# Mutating a minibinder against a Sphingomonas phage head closure protein

The target is a phage head closure protein from Sphingomonas.

Target sequence: MPLRPGDLRQRVTIQEVSETLNAGGGKTKAWNDVATVWAQVTPSSGGEAFAQGVARNTQFYKVLIRYRAGVTPRNRMVWNGQPLNIRTCSDPDGTREALQMMAESGSPEPA

Starting binder: HYNPKKLLEKLKRYYEERLKYLENGYNPKSYYPKEMSDEDIEEERKWFIERPKELIKEIEELQ

Here is the predicted structure of the unmutated complex.
Amino acid sequence: MPLRPGDLRQRVTIQEVSETLNAGGGKTKAWNDVATVWAQVTPSSGGEAFAQGVARNTQFYKVLIRYRAGVTPRNRMVWNGQPLNIRTCSDPDGTREALQMMAESGSPEPA
Amino acid sequence: HYNPKKLLEKLKRYYEERLKYLENGYNPKSYYPKEMSDEDIEEERKWFIERPKELIKEIEELQ
């Protein structure tokens, strides 16, 4: 089913990382806001939904936004206060209408 | 082996029908989240209308 106006109904903030040297000579990692956009956020873990009872909070999400350039897996998103680590970015139809991302919550930081 | 012109005509027709659907205002205000302002709603509608219009023009320029 094609996207319709109003299908992008979740608020997500796209962030980028910067590194600065602090007064102690170490590196400080910071996530800076790039944009806050309307998105469709859909859980995407069929097999993992049945693995109950483990100390495991990783969840995959399909995140869809209006097309924008410059978003890569080095960025992350925040949704409802929850960091989502971007694993893939694609333009699903090649028409620059949408940007589709697969993202993980609760996963290790990008290294 | 498919015909590129036939594919382009199929894509153009798809976007023309999509544009017609979007311009006729199928989505009532109650479909949108309460948190979405009237400005956000209009911006989203313009985005969805603008892209099909641009793609139709690009396809026509290739023909």

All structures and binding effects here are computed predictions, not experimental measurements.

## Trial 1: M36L

Predicted affinity following M36L turns out lower. Leucine puts a shorter, branched side chain in place of a flexible methionine in the binder's loop. Neither version docks convincingly, so contacts cannot explain the difference. The starting design remains the template, the best design so far and the basis for the next mutation.

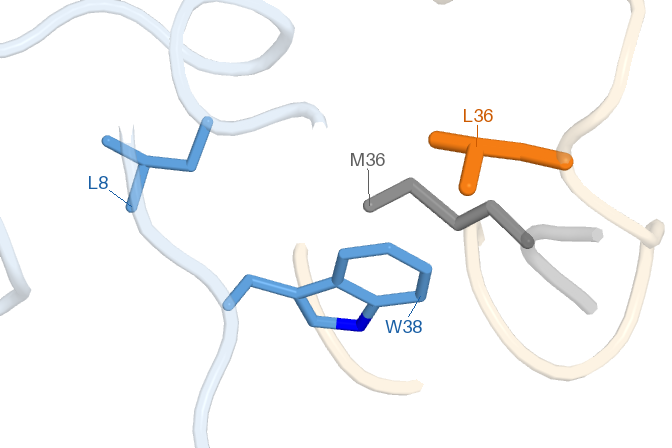
M36L near target L8 and W38, with the old side chain gray, the new one orange and target residues blue. Here and below, any dashes link polar atoms that lie close in one sampled model; the text goes by what most predictions agree on, which may be fewer bonds.

## Trial 2: Y31S

Introduced into the binder, Y31S compromises predicted affinity. Serine keeps a hydroxyl at this loop position but gives up the aromatic ring. Again neither version has a reliable placement, so no particular contact can be blamed. Y31 stays.

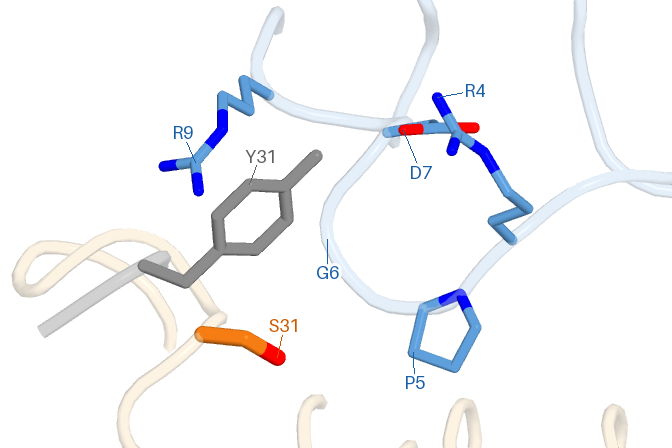
Y31S with target R4, P5, G6, D7 and R9.

## Trial 3: Y26L

For Y26L, the computed call is much better. The binder now settles into a credible pose, with L26 in helix 1 just grazing target P5. A compact nonpolar side chain suits a proline ring, but so faint a contact hardly explains the gain. Perhaps removing the bulkier tyrosine lets the rest of the binder seat. Y26L enters the template.

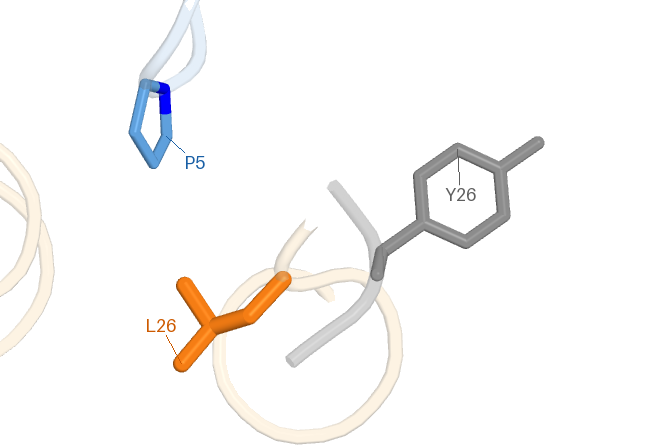
Y26L and target P5, with the old binder overlaid on the new pose.

## Trial 4: F48K

In the modelled complex, F48K sharply reduces affinity. F48, in helix 2, rests against target L3, R4, P5 and R66; with lysine, the pose becomes unreliable. The likely cost is twofold: a broad nonpolar ring disappears, and a positive charge arrives beside target arginines. The template keeps F48.

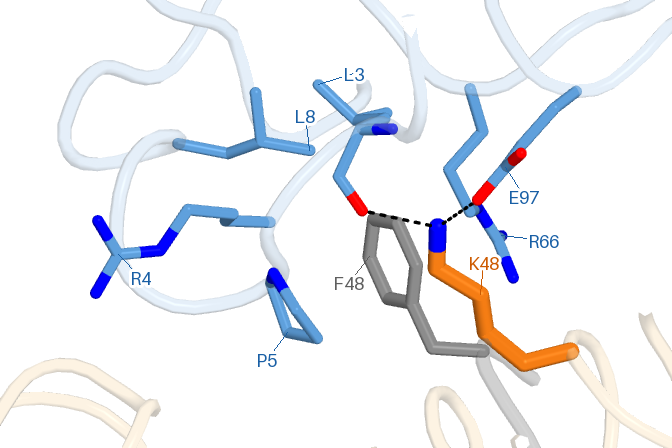
F48K with target L3, R4, P5, L8, R66 and E97.

## Trial 5: L55R

Introducing L55R greatly lowers predicted affinity for the target. L55, in helix 2, only brushes the target loop at T95, R96 and E97, yet the arginine variant has no dependable pose. A long, positive side chain may fit poorly beside target R96. L55 is retained.

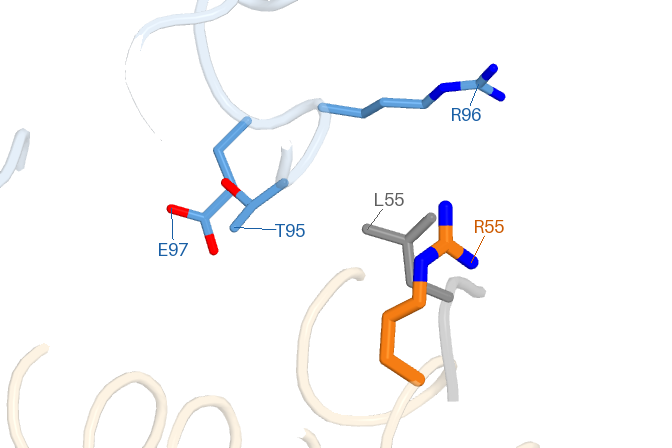
L55R with target T95, R96 and E97.

## Trial 6: E58R

The E58R change seems to hurt predicted binding. E58, in helix 2, forms a salt bridge with target R96, whereas arginine finds no lasting partner. Binder Y14 and Y15 also lose contacts at target T95 and E97, while binder Y21 and L26 gain them at target P2 and P5. Reversing the charge probably releases the R96 side of the interface and shifts the binder. E58 stays.

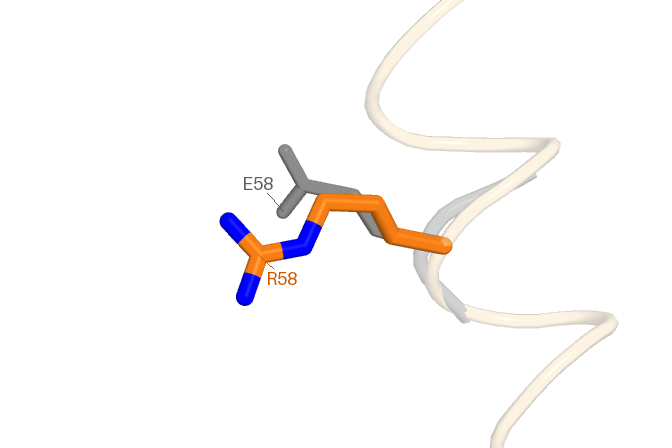
E58R, with the old binder overlaid on the new pose and no target residue near enough to draw.

## Trial 7: R51N

Predicted affinity following R51N turns out higher. R51, in helix 2, hydrogen-bonds to the backbone of target R96 but also brings its positive charge close to that arginine. Neutral asparagine keeps the backbone bond, so relief of repulsion is the likely benefit. The template becomes Y26L+R51N.

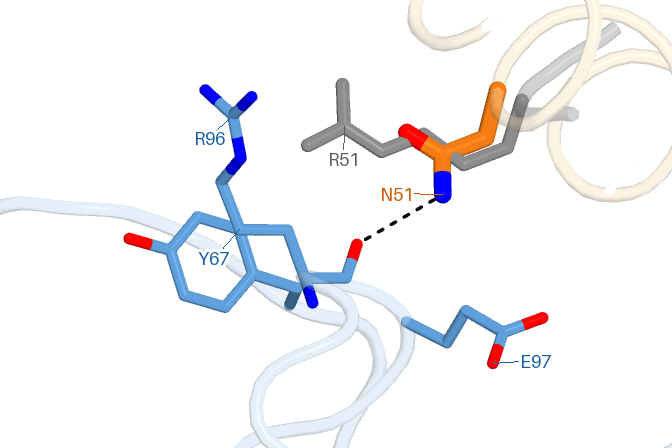
R51N with target Y67, R96 and E97.

## Trial 8: E44L

Introduced into the binder, E44L severely compromises predicted affinity. E44, in helix 2, lies against target P5 and forms a salt bridge with target R66. Leucine offers nonpolar surface but cannot pair with a charge, which may be why the binder no longer docks reliably. The template keeps E44.

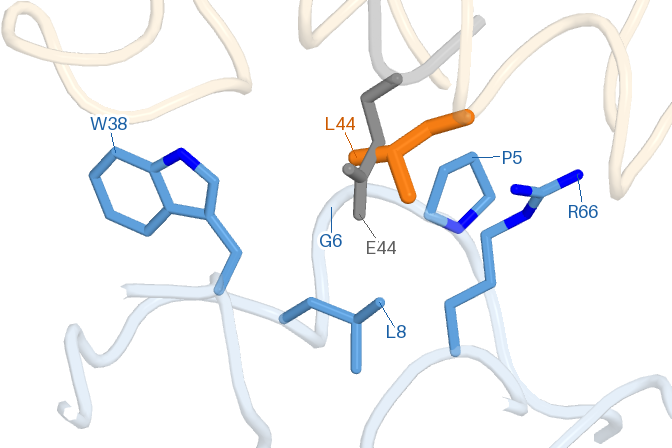
E44L with target P5, G6, L8, W38 and R66.

## Trial 9: L55A

For L55A, the computed call is worse. In the current template, L55 leans against target R96, and alanine does not maintain that contact. Elsewhere, binder Y21, L26 and P33 pick up target P2, P5 and W38 respectively, while binder L22 leaves P5. These gains apparently do not make up for the losses. L55 stays.

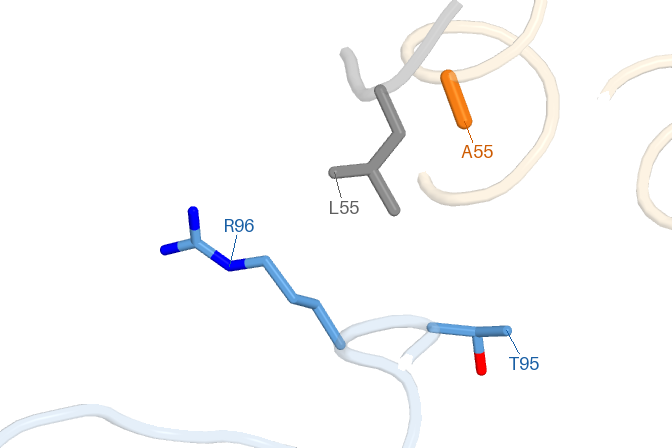
L55A with target T95 and R96.

## Trial 10: L55F

In the modelled complex, L55F strongly reduces affinity. Leucine's contact with target R96 gives way to an uncertain pose. Since arginine, alanine and phenylalanine all fare worse, the position seems to need a medium-sized aliphatic side chain, whether to fit the target or to support the binder's own fold. The template is unchanged.

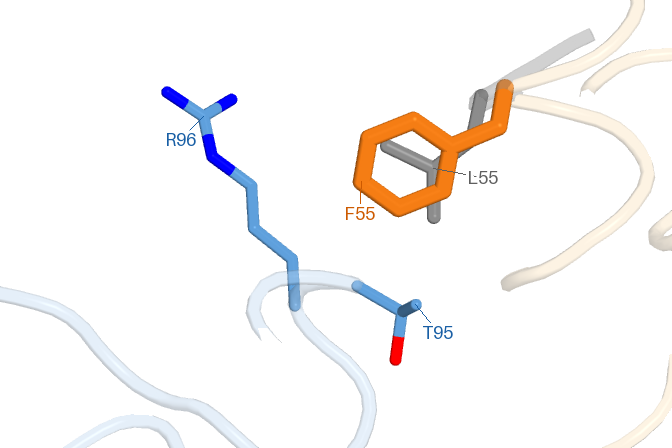
L55F with target T95 and R96.

## Trial 11: Y32W

Introducing Y32W raises predicted affinity for the target. In the binder's loop, Y32 covers target P5 and G6, while tryptophan contacts only P5. Around it, however, binder L26 closes onto P5, Y31 hydrogen-bonds to the G6 backbone, and P33 meets G6. Binder W47 and F48 give up contacts with target E97 and R4 respectively.

The larger ring may therefore help by seating its neighbours better around the target's P5–G6 patch. The template becomes Y26L+R51N+Y32W.

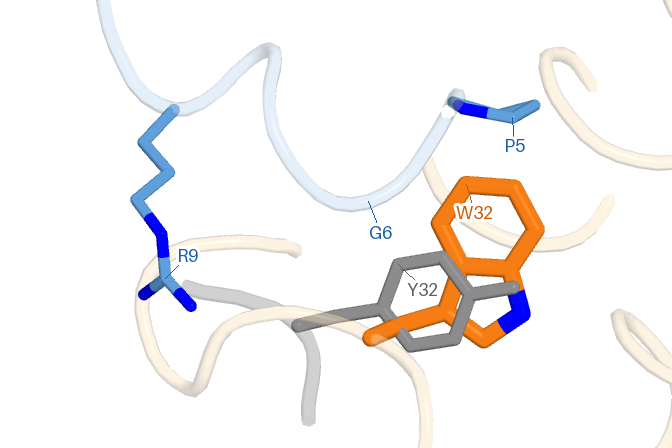
Y32W with target P5, G6 and R9.

## Trial 12: Y21F

The Y21F change seems to hurt predicted binding badly. Neither ring at this helix 1 position touches the target consistently, so direct contacts do not explain the result. Yet binder Y14 loses its hold on target T95 and E97 and meets P2 instead, while binder Y15 gains contact with P2 and a hydrogen bond to E97. The missing hydroxyl may help position the helix. Y21 stays.

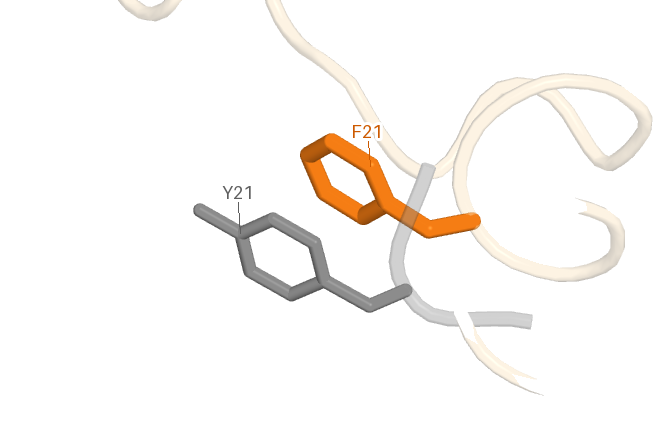
Y21F, with the old binder overlaid on the new pose and no target residue within drawing range.

## Trial 13: E44L

Predicted affinity following E44L, now on the updated template, turns out far lower. Here E44 nestles against target W38 and R66 and still forms the R66 salt bridge. With leucine, the pose is again uncertain. The charge pair is common to both templates, making its loss the likelier cause. E44 is retained.

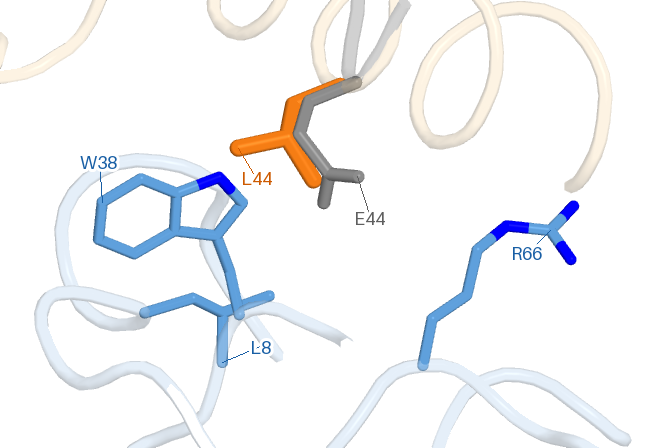
E44L with target L8, W38 and R66.

## Trial 14: Y15R

Introduced into the binder, Y15R heavily compromises predicted affinity. Y15, in helix 1, lies against target T95 and hydrogen-bonds to its backbone; arginine makes no persistent contact. Binder Y14 loses its hydrogen bond to target E97, and binder Y31 and P33 let go of target G6.

New contacts, from binder L11 to target T95 and binder Y21 to target R4 and P5, suggest a shifted pose. A flexible, charged side chain seems a poor substitute for the ring. Y15 stays.

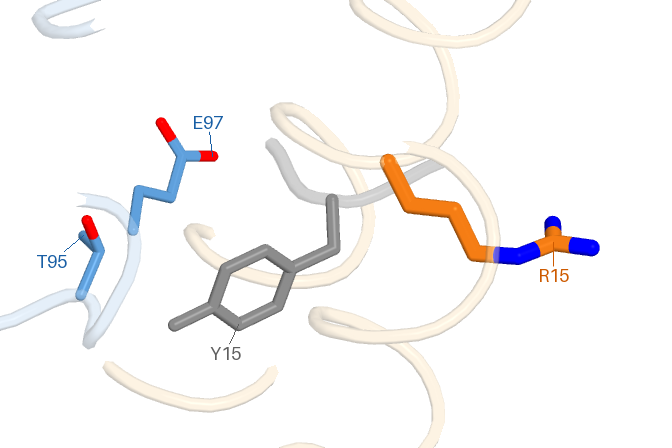
Y15R with target T95 and E97.

## Trial 15: W47F

For W47F, the computed call is much worse. W47, in helix 2, spreads across target R66 and Y67, while the phenylalanine variant cannot be placed with confidence. Aromatic character alone appears insufficient: the broader indole probably covers the arginine and tyrosine more fully. The template keeps W47.

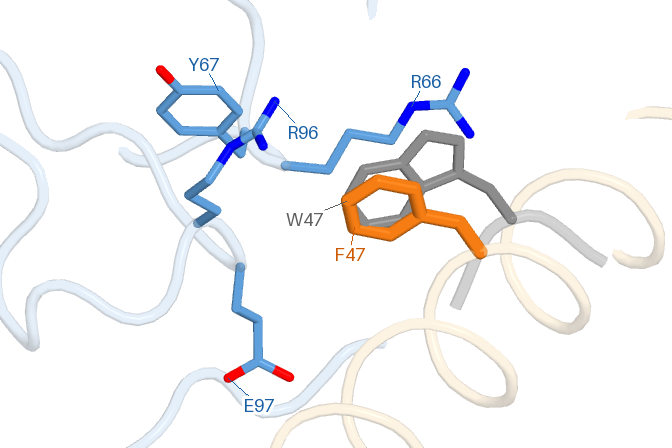
W47F with target R66, Y67, R96 and E97.

## Trial 16: Y15L

In the modelled complex, Y15L is roughly affinity-neutral. Leucine only skims target T95 and lacks tyrosine's hydrogen bond to its backbone. Binder Y14 loses target E97 and binder L22 loses target P5, while binder F48 gains contact with E97.

The hydrogen bonds from Y14 and Y15 thus seem dispensable here, so their loss alone is unlikely to explain Y15R. Position 15 may simply prefer an uncharged, hydrophobic side chain. With no clear gain, Y15 stays.

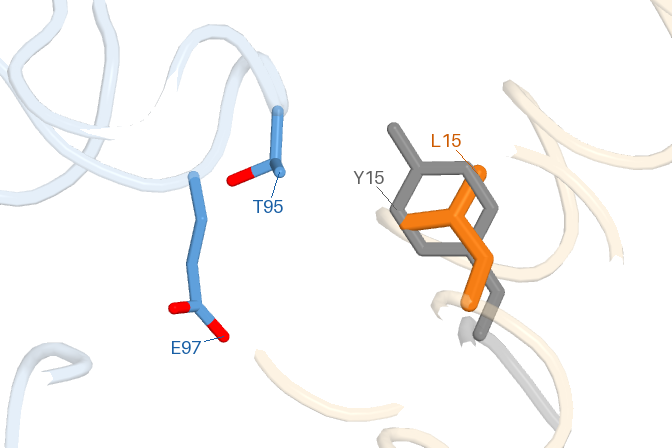
Y15L with target T95 and E97.

## Trial 17: E44N

Introducing E44N markedly lowers predicted affinity for the target. Glutamate's salt bridge to target R66 and its packing against W38 and R66 shrink to a hydrogen bond with R66. Binder L22 also loses target P5. Together with E44L, this suggests that neither nonpolar surface nor a shorter neutral amide replaces glutamate's charge and reach. E44 stays.

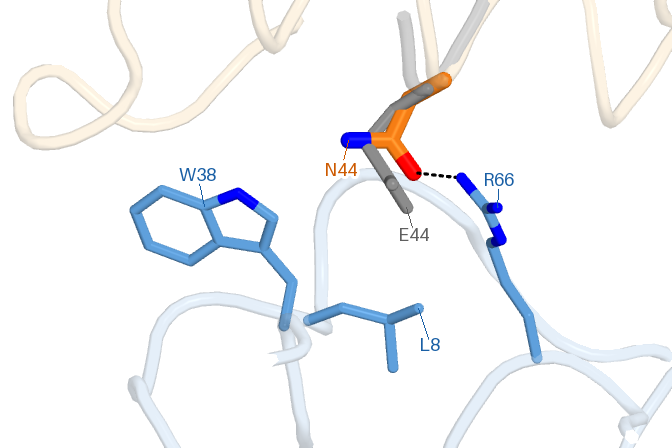
E44N with target L8, W38 and R66.

## The final design

The best design carries Y26L+R51N+Y32W. It is predicted to bind far better than the start, with a confidently modelled interface.

Final binder: HYNPKKLLEKLKRYYEERLKYLENGLNPKSYWPKEMSDEDIEEERKWFIENPKELIKEIEELQ

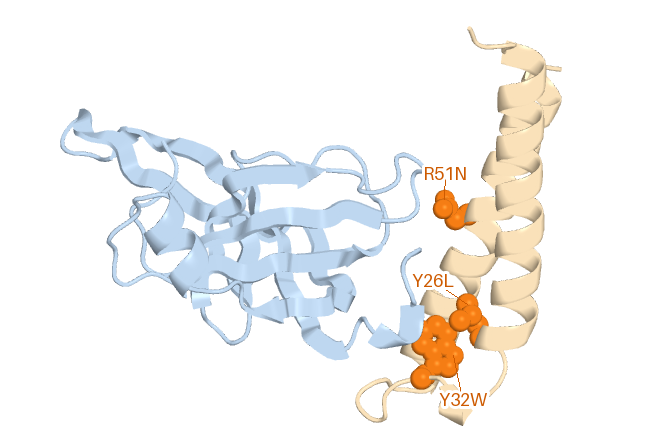
The final complex, with the target pale blue, the binder pale orange and side chains that differ from the start as orange spheres.

## What this target wants from a binder

Around target P5 and G6, the predictions favor nonpolar cover, supplied by binder L22, L26, Y31, W32 and P33. Leucine is preferred to tyrosine at 26, and tryptophan to tyrosine at 32. Binder F48 extends this cover across target L3, P5, L8 and R66.

At target R66, they favor negative charge beside large rings: binder E44 for the salt bridge, W47 over R66 and Y67, and F48 alongside. Binder E43 with target R66, E35 with R9, and R18 with E97 also form modelled salt bridges, though no trial tests them.

Along the target's T95–E97 loop, they favor neutral N51 for the R96 backbone, acidic E58 for its side chain, and tyrosine or leucine at binder position 15. Binder L55 and Y21 are worth keeping even without steady target contacts in the final model.

The predictions argue against positive charge at binder positions 15, 48, 51, 55 and 58, against removing the acid at 44, and against shrinking the ring at 47.